The target was an aromatic ring hydroxylase from bacteria.

Target sequence: MVKKEDVMAKLKEVIDPEIGFSIVDLGLIYNVDIQNQGKKIVVDMTLTVKGCPLQYALTNMAKQKVEELEGVEEAVINLVWDPPWNPSMISDELKKRFGYATEDGK

Starting antibody Fv, numbered sequentially along each chain: VH: EVKLVESGGGLVQPGGSLSLSCAASGFTFSDSFMTWVRQPPGKALEWLALIRPKENGDTTEYSASVKGRFTISRDNSQSILYLQMNALRAEDSATYYCTRFSFLTFGMDYWGQGTTLTVSS VL: DIQMTQSPASLSVSVGETVTITCRATKNISNQLAWYQQKQGRSPQLLVYAASDLADGVPSRFSGSGSGTQFSLRINSLQSEDFGNYYCQHTLIRDSTFGGGTKLEIK

The predicted pose of the binder on its target:
Amino acid sequence: MVKKEDVMAKLKEVIDPEIGFSIVDLGLIYNVDIQNQGKKIVVDMTLTVKGCPLQYALTNMAKQKVEELEGVEEAVINLVWDPPWNPSMISDELKKRFGYATEDGK
Amino acid sequence: EVKLVESGGGLVQPGGSLSLSCAASGFTFSDSFMTWVRQPPGKALEWLALIRPKENGDTTEYSASVKGRFTISRDNSQSILYLQMNALRAEDSATYYCTRFSFLTFGMDYWGQGTTLTVSS
Amino acid sequence: DIQMTQSPASLSVSVGETVTITCRATKNISNQLAWYQQKQGRSPQLLVYAASDLADGVPSRFSGSGSGTQFSLRINSLQSEDFGNYYCQHTLIRDSTFGGGTKLEIK
């Protein structure tokens, strides 16, 4: 049965073309709900600053990636706006990269 | 310590060209988003251009006011940011700042001291 | 395009006073707002990001608040080094815009 970790790993393959990091690393995934014994996946997802064309591209990519998982028959991507996305939601990996991009820990 | 030092400013005639450079040190330049911001004398700040990290292909963004006339670029091996400015106009007269865009804050966390461009006949 | 409107344009105050500067966006920008301080003859410095988070090294007498279209920068117990210009910015990867600025002068 598909696990939440498997879904997140697939979503990490979806890259925001404006920023260049995955939608997982950007903190755009608010919730993953595994339904119907792993056959249906519902993902609550938000956006940073993009309009409708990017919205469809990203949600379609996310849907396709999750549906690649064995045992998954359907992925539903819900766009949500509450709470509004902000930069503090980025992954610890990105926070570490940019927080440690200066000198040796000053 | 993070350090950004702009150079190349000066006096140029309308229609002329000038290239600015910004020497960066104290951080991994190729991993950073870099921007140019200008400030006309006694006026507000104006965002001009951004260049993405090397891993994102050094892709660029421009404000409408400079698109087609200005080109941001970077030399990741020497840690130098550039701004090529063509078809200069009087309204391009300003102090030009090299800045680092922080992906952690989405703000510009380090600024150079600026270099001044004057466009006049 | 999103426009950022700051008020007041200038303010004359004494050391020790508390000041509030406001910034309005023409459109909901969530908390995607930064504040910068620029002292005379100097380059700007980041004070606040994400509307309310203080940048490293910024004294706690500075605070940011707001969300959506209405934002404020508050400076408690002004110090002599706080005089200068303050700018808000809609923080975007592209097409970022700054407010018109607020000049804070010593009375």

All structures and binding outcomes here were predicted by modelling, not measured.

The first mutant, heavy D31N, was predicted to be a neutral change from the starting design, which served as the template. In CDR-H1, the aspartate had only grazed target F98, while the asparagine rested against target R97. One marginal contact apparently replaced another, and the mutation was not kept.

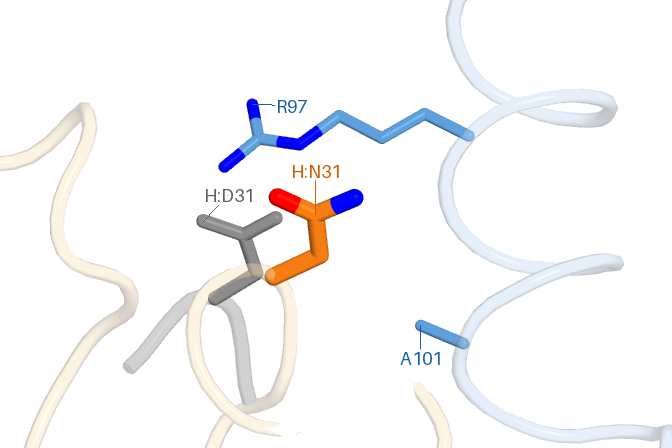
Heavy D31N near target R97 and A101, with the old side chain gray, the new one orange and target residues blue. Throughout, dashed lines are the polar contacts of just the one model drawn; some don't hold up in repeat predictions, and the text doesn't count them.

For heavy L104F, the prediction was a setback. The CDR-H3 leucine had lain against target K95, whereas the mutant could not be placed reliably. The rigid ring may have been too bulky there, and leucine stayed.

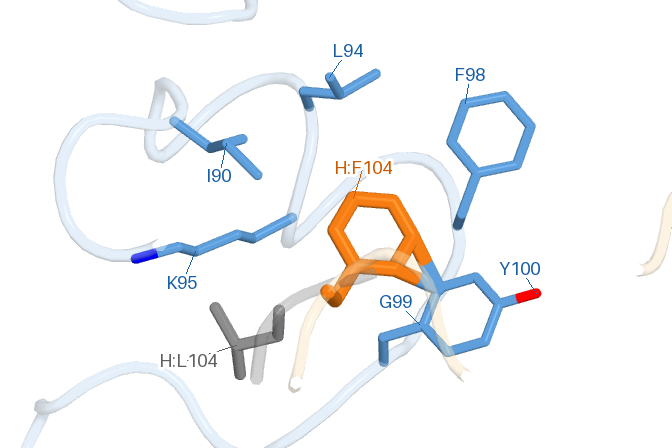
Heavy L104F with target I90, L94, K95, F98, G99 and Y100.

Scoring placed heavy F103G below the template in predicted binding. This CDR-H3 phenylalanine had nestled among target I19, F21, L26, I90 and F98, and with glycine no dependable pose emerged. The mutation probably uncovered that hydrophobic patch and loosened the loop, and it was dropped.

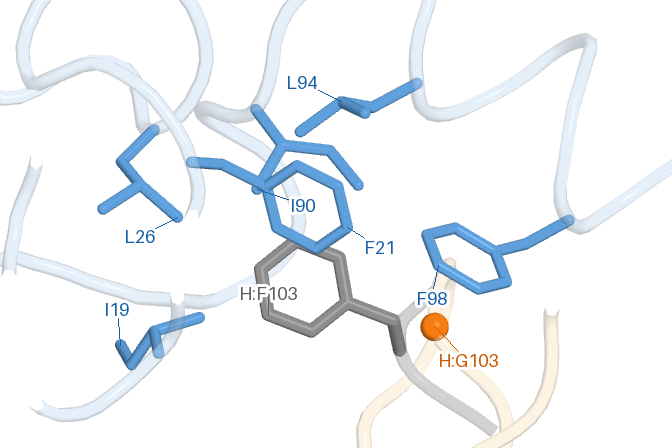
Heavy F103G laid onto the template's pose, with target I19, F21, L26, I90, L94 and F98.

Heavy S32H left predicted binding unchanged. The CDR-H1 serine had made no consistent contact, while histidine leaned on target F98 and hydrogen-bonded to its backbone. The cost of stripping water from the polar ring may have cancelled the gain, and the template kept serine.

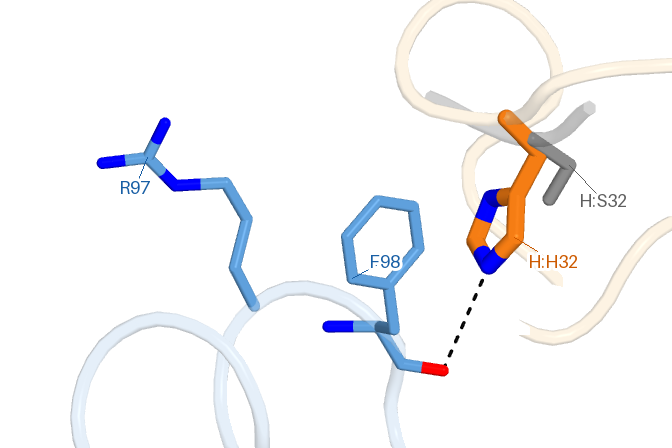
Heavy S32H with target R97 and F98.

Heavy N56K was modelled as a worse binder. The CDR-H2 asparagine had hydrogen-bonded to the backbone of target G20, and the mutant's placement was uncertain. A long, charged lysine was probably a poor substitute for a short amide so close to the backbone, and it was discarded.

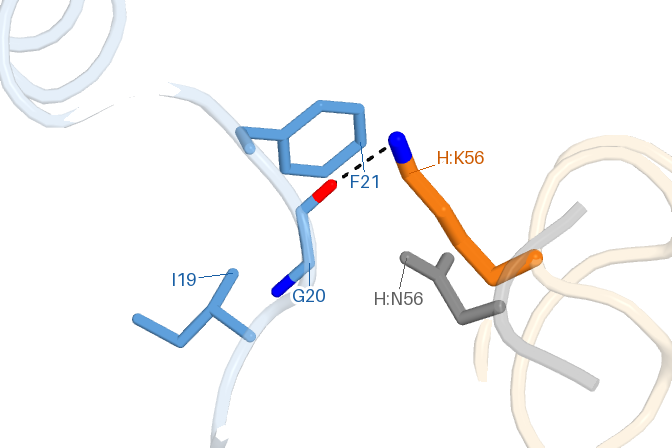
Heavy N56K with target I19, G20 and F21.

For light N28E, the prediction was an improvement. The CDR-L1 asparagine had lacked a steady partner, but glutamate just reached target V49 and K50, and heavy F106 gained contact with target I19. Attraction to the lysine may have helped, though such faint contact did not settle the cause. This mutant became the template.

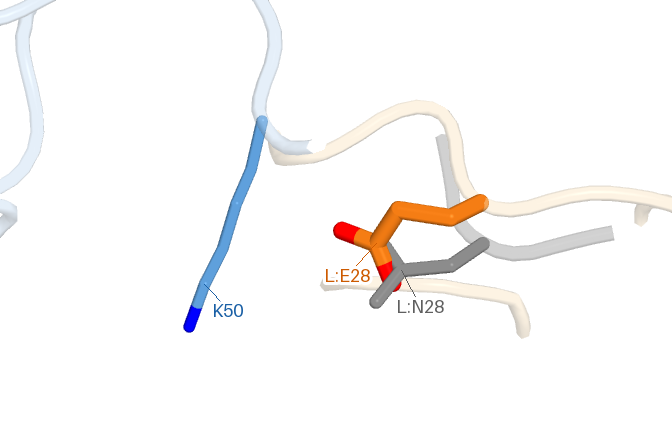
Light N28E near target K50, with the old binder laid onto the new pose.

Scoring of heavy D31N on the new template placed it level in predicted binding. Aspartate had brushed target R97 and F98, and asparagine settled against the latter. The charge seemed to matter little, and the template stood.

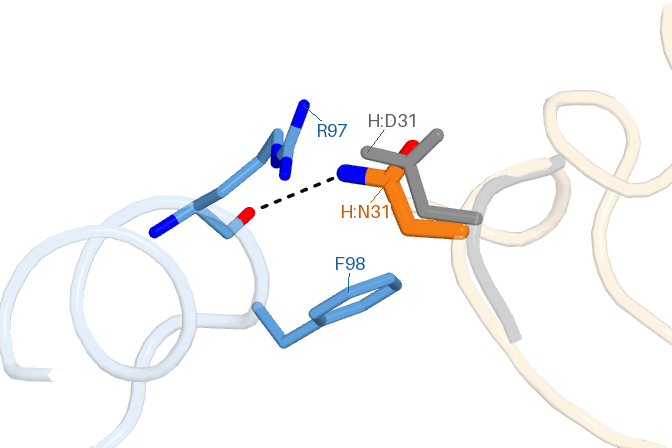
Heavy D31N with target R97 and F98.

Light Q32R strengthened predicted binding. The CDR-L1 glutamine had touched target V49 and hydrogen-bonded to the backbone of target T48. Arginine retained the valine contact, also hydrogen-bonded to the threonine, and added a salt bridge with target E18.

CDR-L3 adjusted as well: light R94 gave up its own bridge to target E18 and bonded to the backbone of target P17, while light I93 met target E18 through packing and a backbone hydrogen bond. This network probably held the acidic residue better, and the mutation joined light N28E in the template.

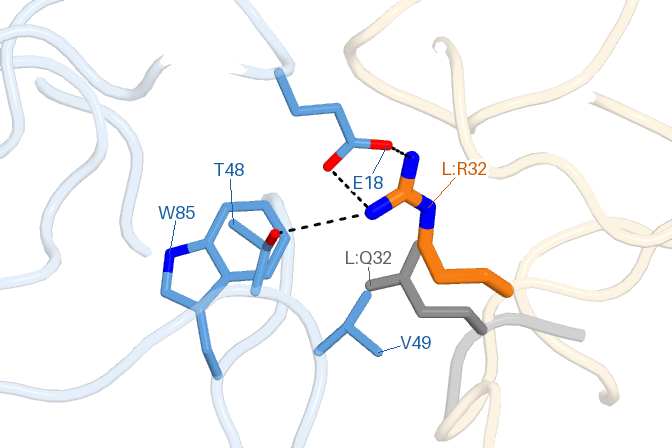
Light Q32R with target E18, T48, V49 and W85.

Light R32F was modelled as a far worse binder. Arginine had engaged target E18, T48 and V49, but the mutant found no reliable pose. Phenylalanine could supply neither the salt bridge nor the side-chain hydrogen bond, which likely explained the fall. Arginine stayed.

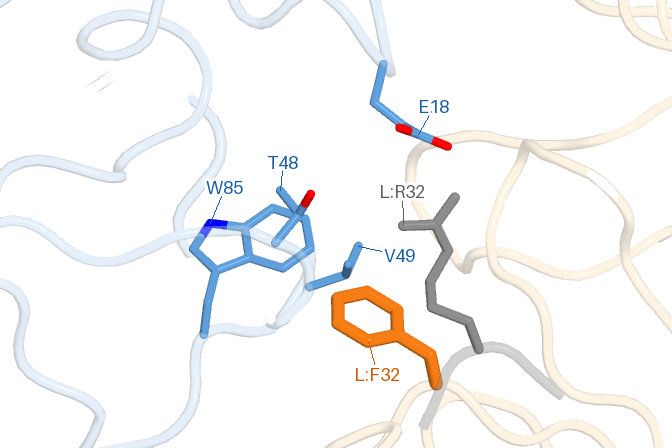
Light R32F with target E18, T48, V49 and W85.

For heavy E55Y, the prediction was a neutral change. The CDR-H2 glutamate had touched target F21 and formed a salt bridge with target R97. Tyrosine instead lay across target G20, F21 and F98 and hydrogen-bonded to the backbone of target I19. Meanwhile heavy F33 lost target F21, heavy N56 lost its bond to target G20, and heavy F103 lost target I90. Gains and losses apparently balanced, and the mutation was set aside.

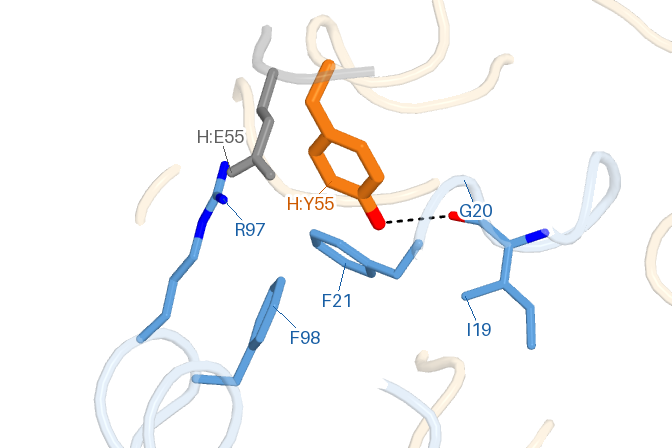
Heavy E55Y with target I19, G20, F21, R97 and F98.

Scoring placed light L92V far below the template in predicted binding. The CDR-L3 leucine had pressed against target V49, whereas valine only skimmed target E18. Heavy E55, N56 and L104 also lost packing against target F21, G20 and F98, respectively. The shorter, β-branched side chain may have shifted how the whole antibody sat, and it was rejected.

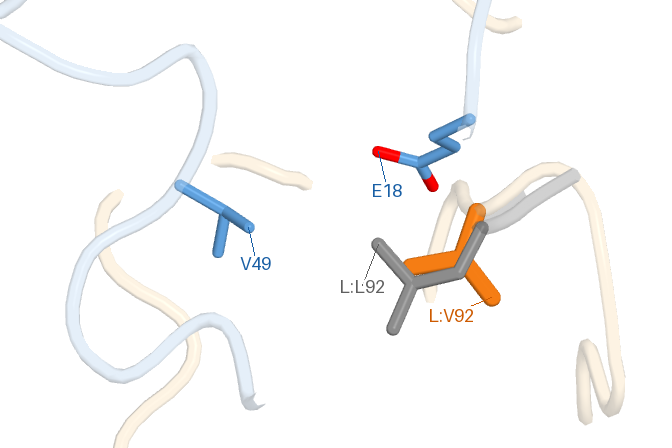
Light L92V with target E18 and V49.

Heavy F106Y greatly weakened predicted binding. The CDR-H3 phenylalanine had fitted against target I19, W85 and P87, but tyrosine kept only a glancing contact with the isoleucine. Heavy E55 also lost target F21, and light L92 lost target V49. This largely nonpolar site probably could not accommodate a hydroxyl, and phenylalanine was retained.

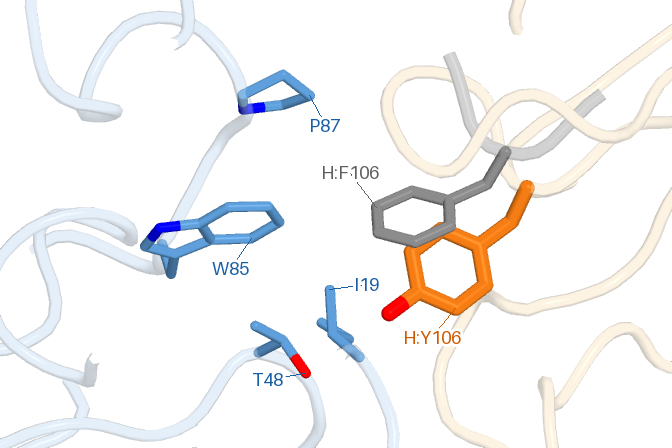
Heavy F106Y with target I19, T48, W85 and P87.

Heavy P53L was modelled as a far better binder. The CDR-H2 proline had made no lasting contact, while leucine reached target F21, which heavy F33 and E55 relinquished. Heavy N56 also stopped packing against target G20. Farther off, heavy L104 picked up target K95, light A50 met target P87, and light N31 hydrogen-bonded to the backbone of target W85. Leucine may have covered the aromatic ring better, and removing proline may have let the loop settle. The mutation entered the template.

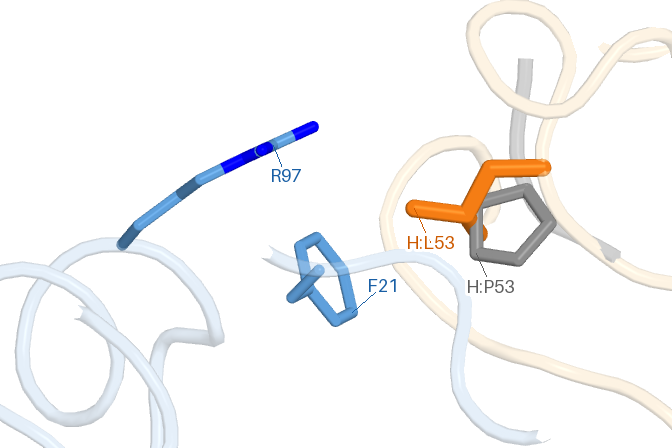
Heavy P53L with target F21 and R97.

For heavy L104F on this template, the prediction was again a setback. Leucine had touched target K95, and phenylalanine added target I90, F98 and Y100, while heavy L53, E55 and N56 gained packing too. However, light N31, A50 and D53 lost their contacts with target W85, P87 and N86, respectively. The ring seemed to favor the heavy chain's grip at the light chain's expense, and it was not kept.

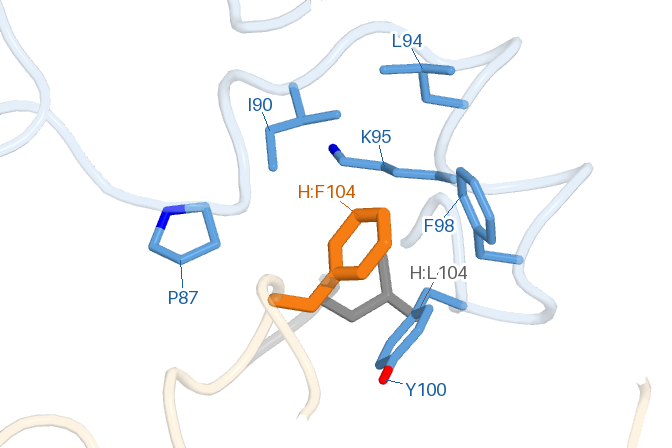
Heavy L104F with target P87, I90, L94, K95, F98 and Y100.

Scoring of heavy D31N once more placed it level with the template in predicted binding. Aspartate had by now been lying against target R97 and F98, with a salt bridge to the arginine. Asparagine preserved the packing and traded the bridge for a hydrogen bond to that residue's backbone, while heavy F33 regained target F21. The exchange appeared even, and aspartate stayed.

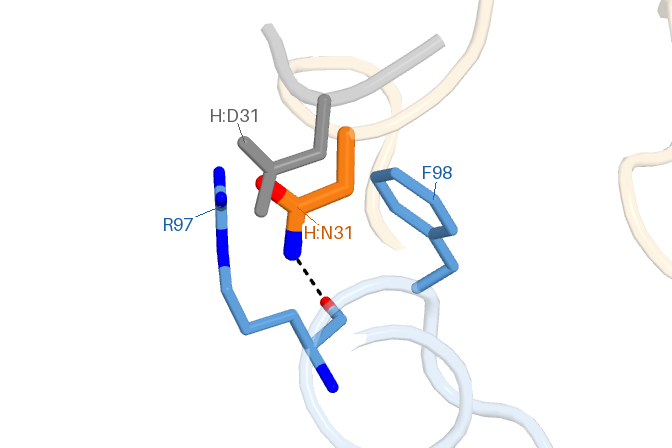
Heavy D31N beside target R97 and F98.

The best design carried light N28E/Q32R and heavy P53L. Its interface was modelled with confidence, and it was predicted to bind far better than the start.

Final sequence: VH: EVKLVESGGGLVQPGGSLSLSCAASGFTFSDSFMTWVRQPPGKALEWLALIRLKENGDTTEYSASVKGRFTISRDNSQSILYLQMNALRAEDSATYYCTRFSFLTFGMDYWGQGTTLTVSS VL: DIQMTQSPASLSVSVGETVTITCRATKEISNRLAWYQQKQGRSPQLLVYAASDLADGVPSRFSGSGSGTQFSLRINSLQSEDFGNYYCQHTLIRDSTFGGGTKLEIK

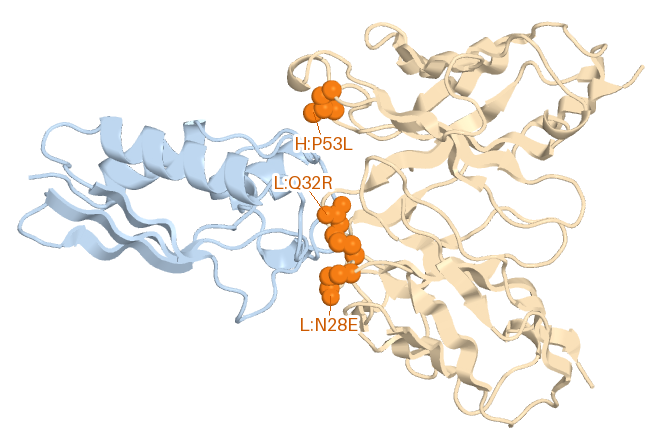
The final complex, with the target pale blue, the binder pale orange and the side chains of light N28E/Q32R and heavy P53L as orange spheres.

The predictions favored closely fitted hydrophobic side chains: heavy F103 on target I19, F21 and F98, heavy F106 on target I19, W85 and P87, and leucines at heavy 53, heavy 104 and light 92 against target F21, K95 and V49, respectively. Around these, they favored arginine at light 32 for target E18 and T48, glutamate at light 28 near target K50, and a short amide at heavy 56 for the backbone of target G20. Light-chain contact with target W85 to P87 also seemed worth preserving.

The predictions disfavored removing the ring at heavy 103, adding a hydroxyl at heavy 106, shortening light 92, and placing lysine at heavy 56 or phenylalanine at heavy 104 or light 32. The mutations tried at heavy 31, 32 and 55 made little difference. Extra contacts alone did not ensure better predicted binding, particularly when they displaced existing ones.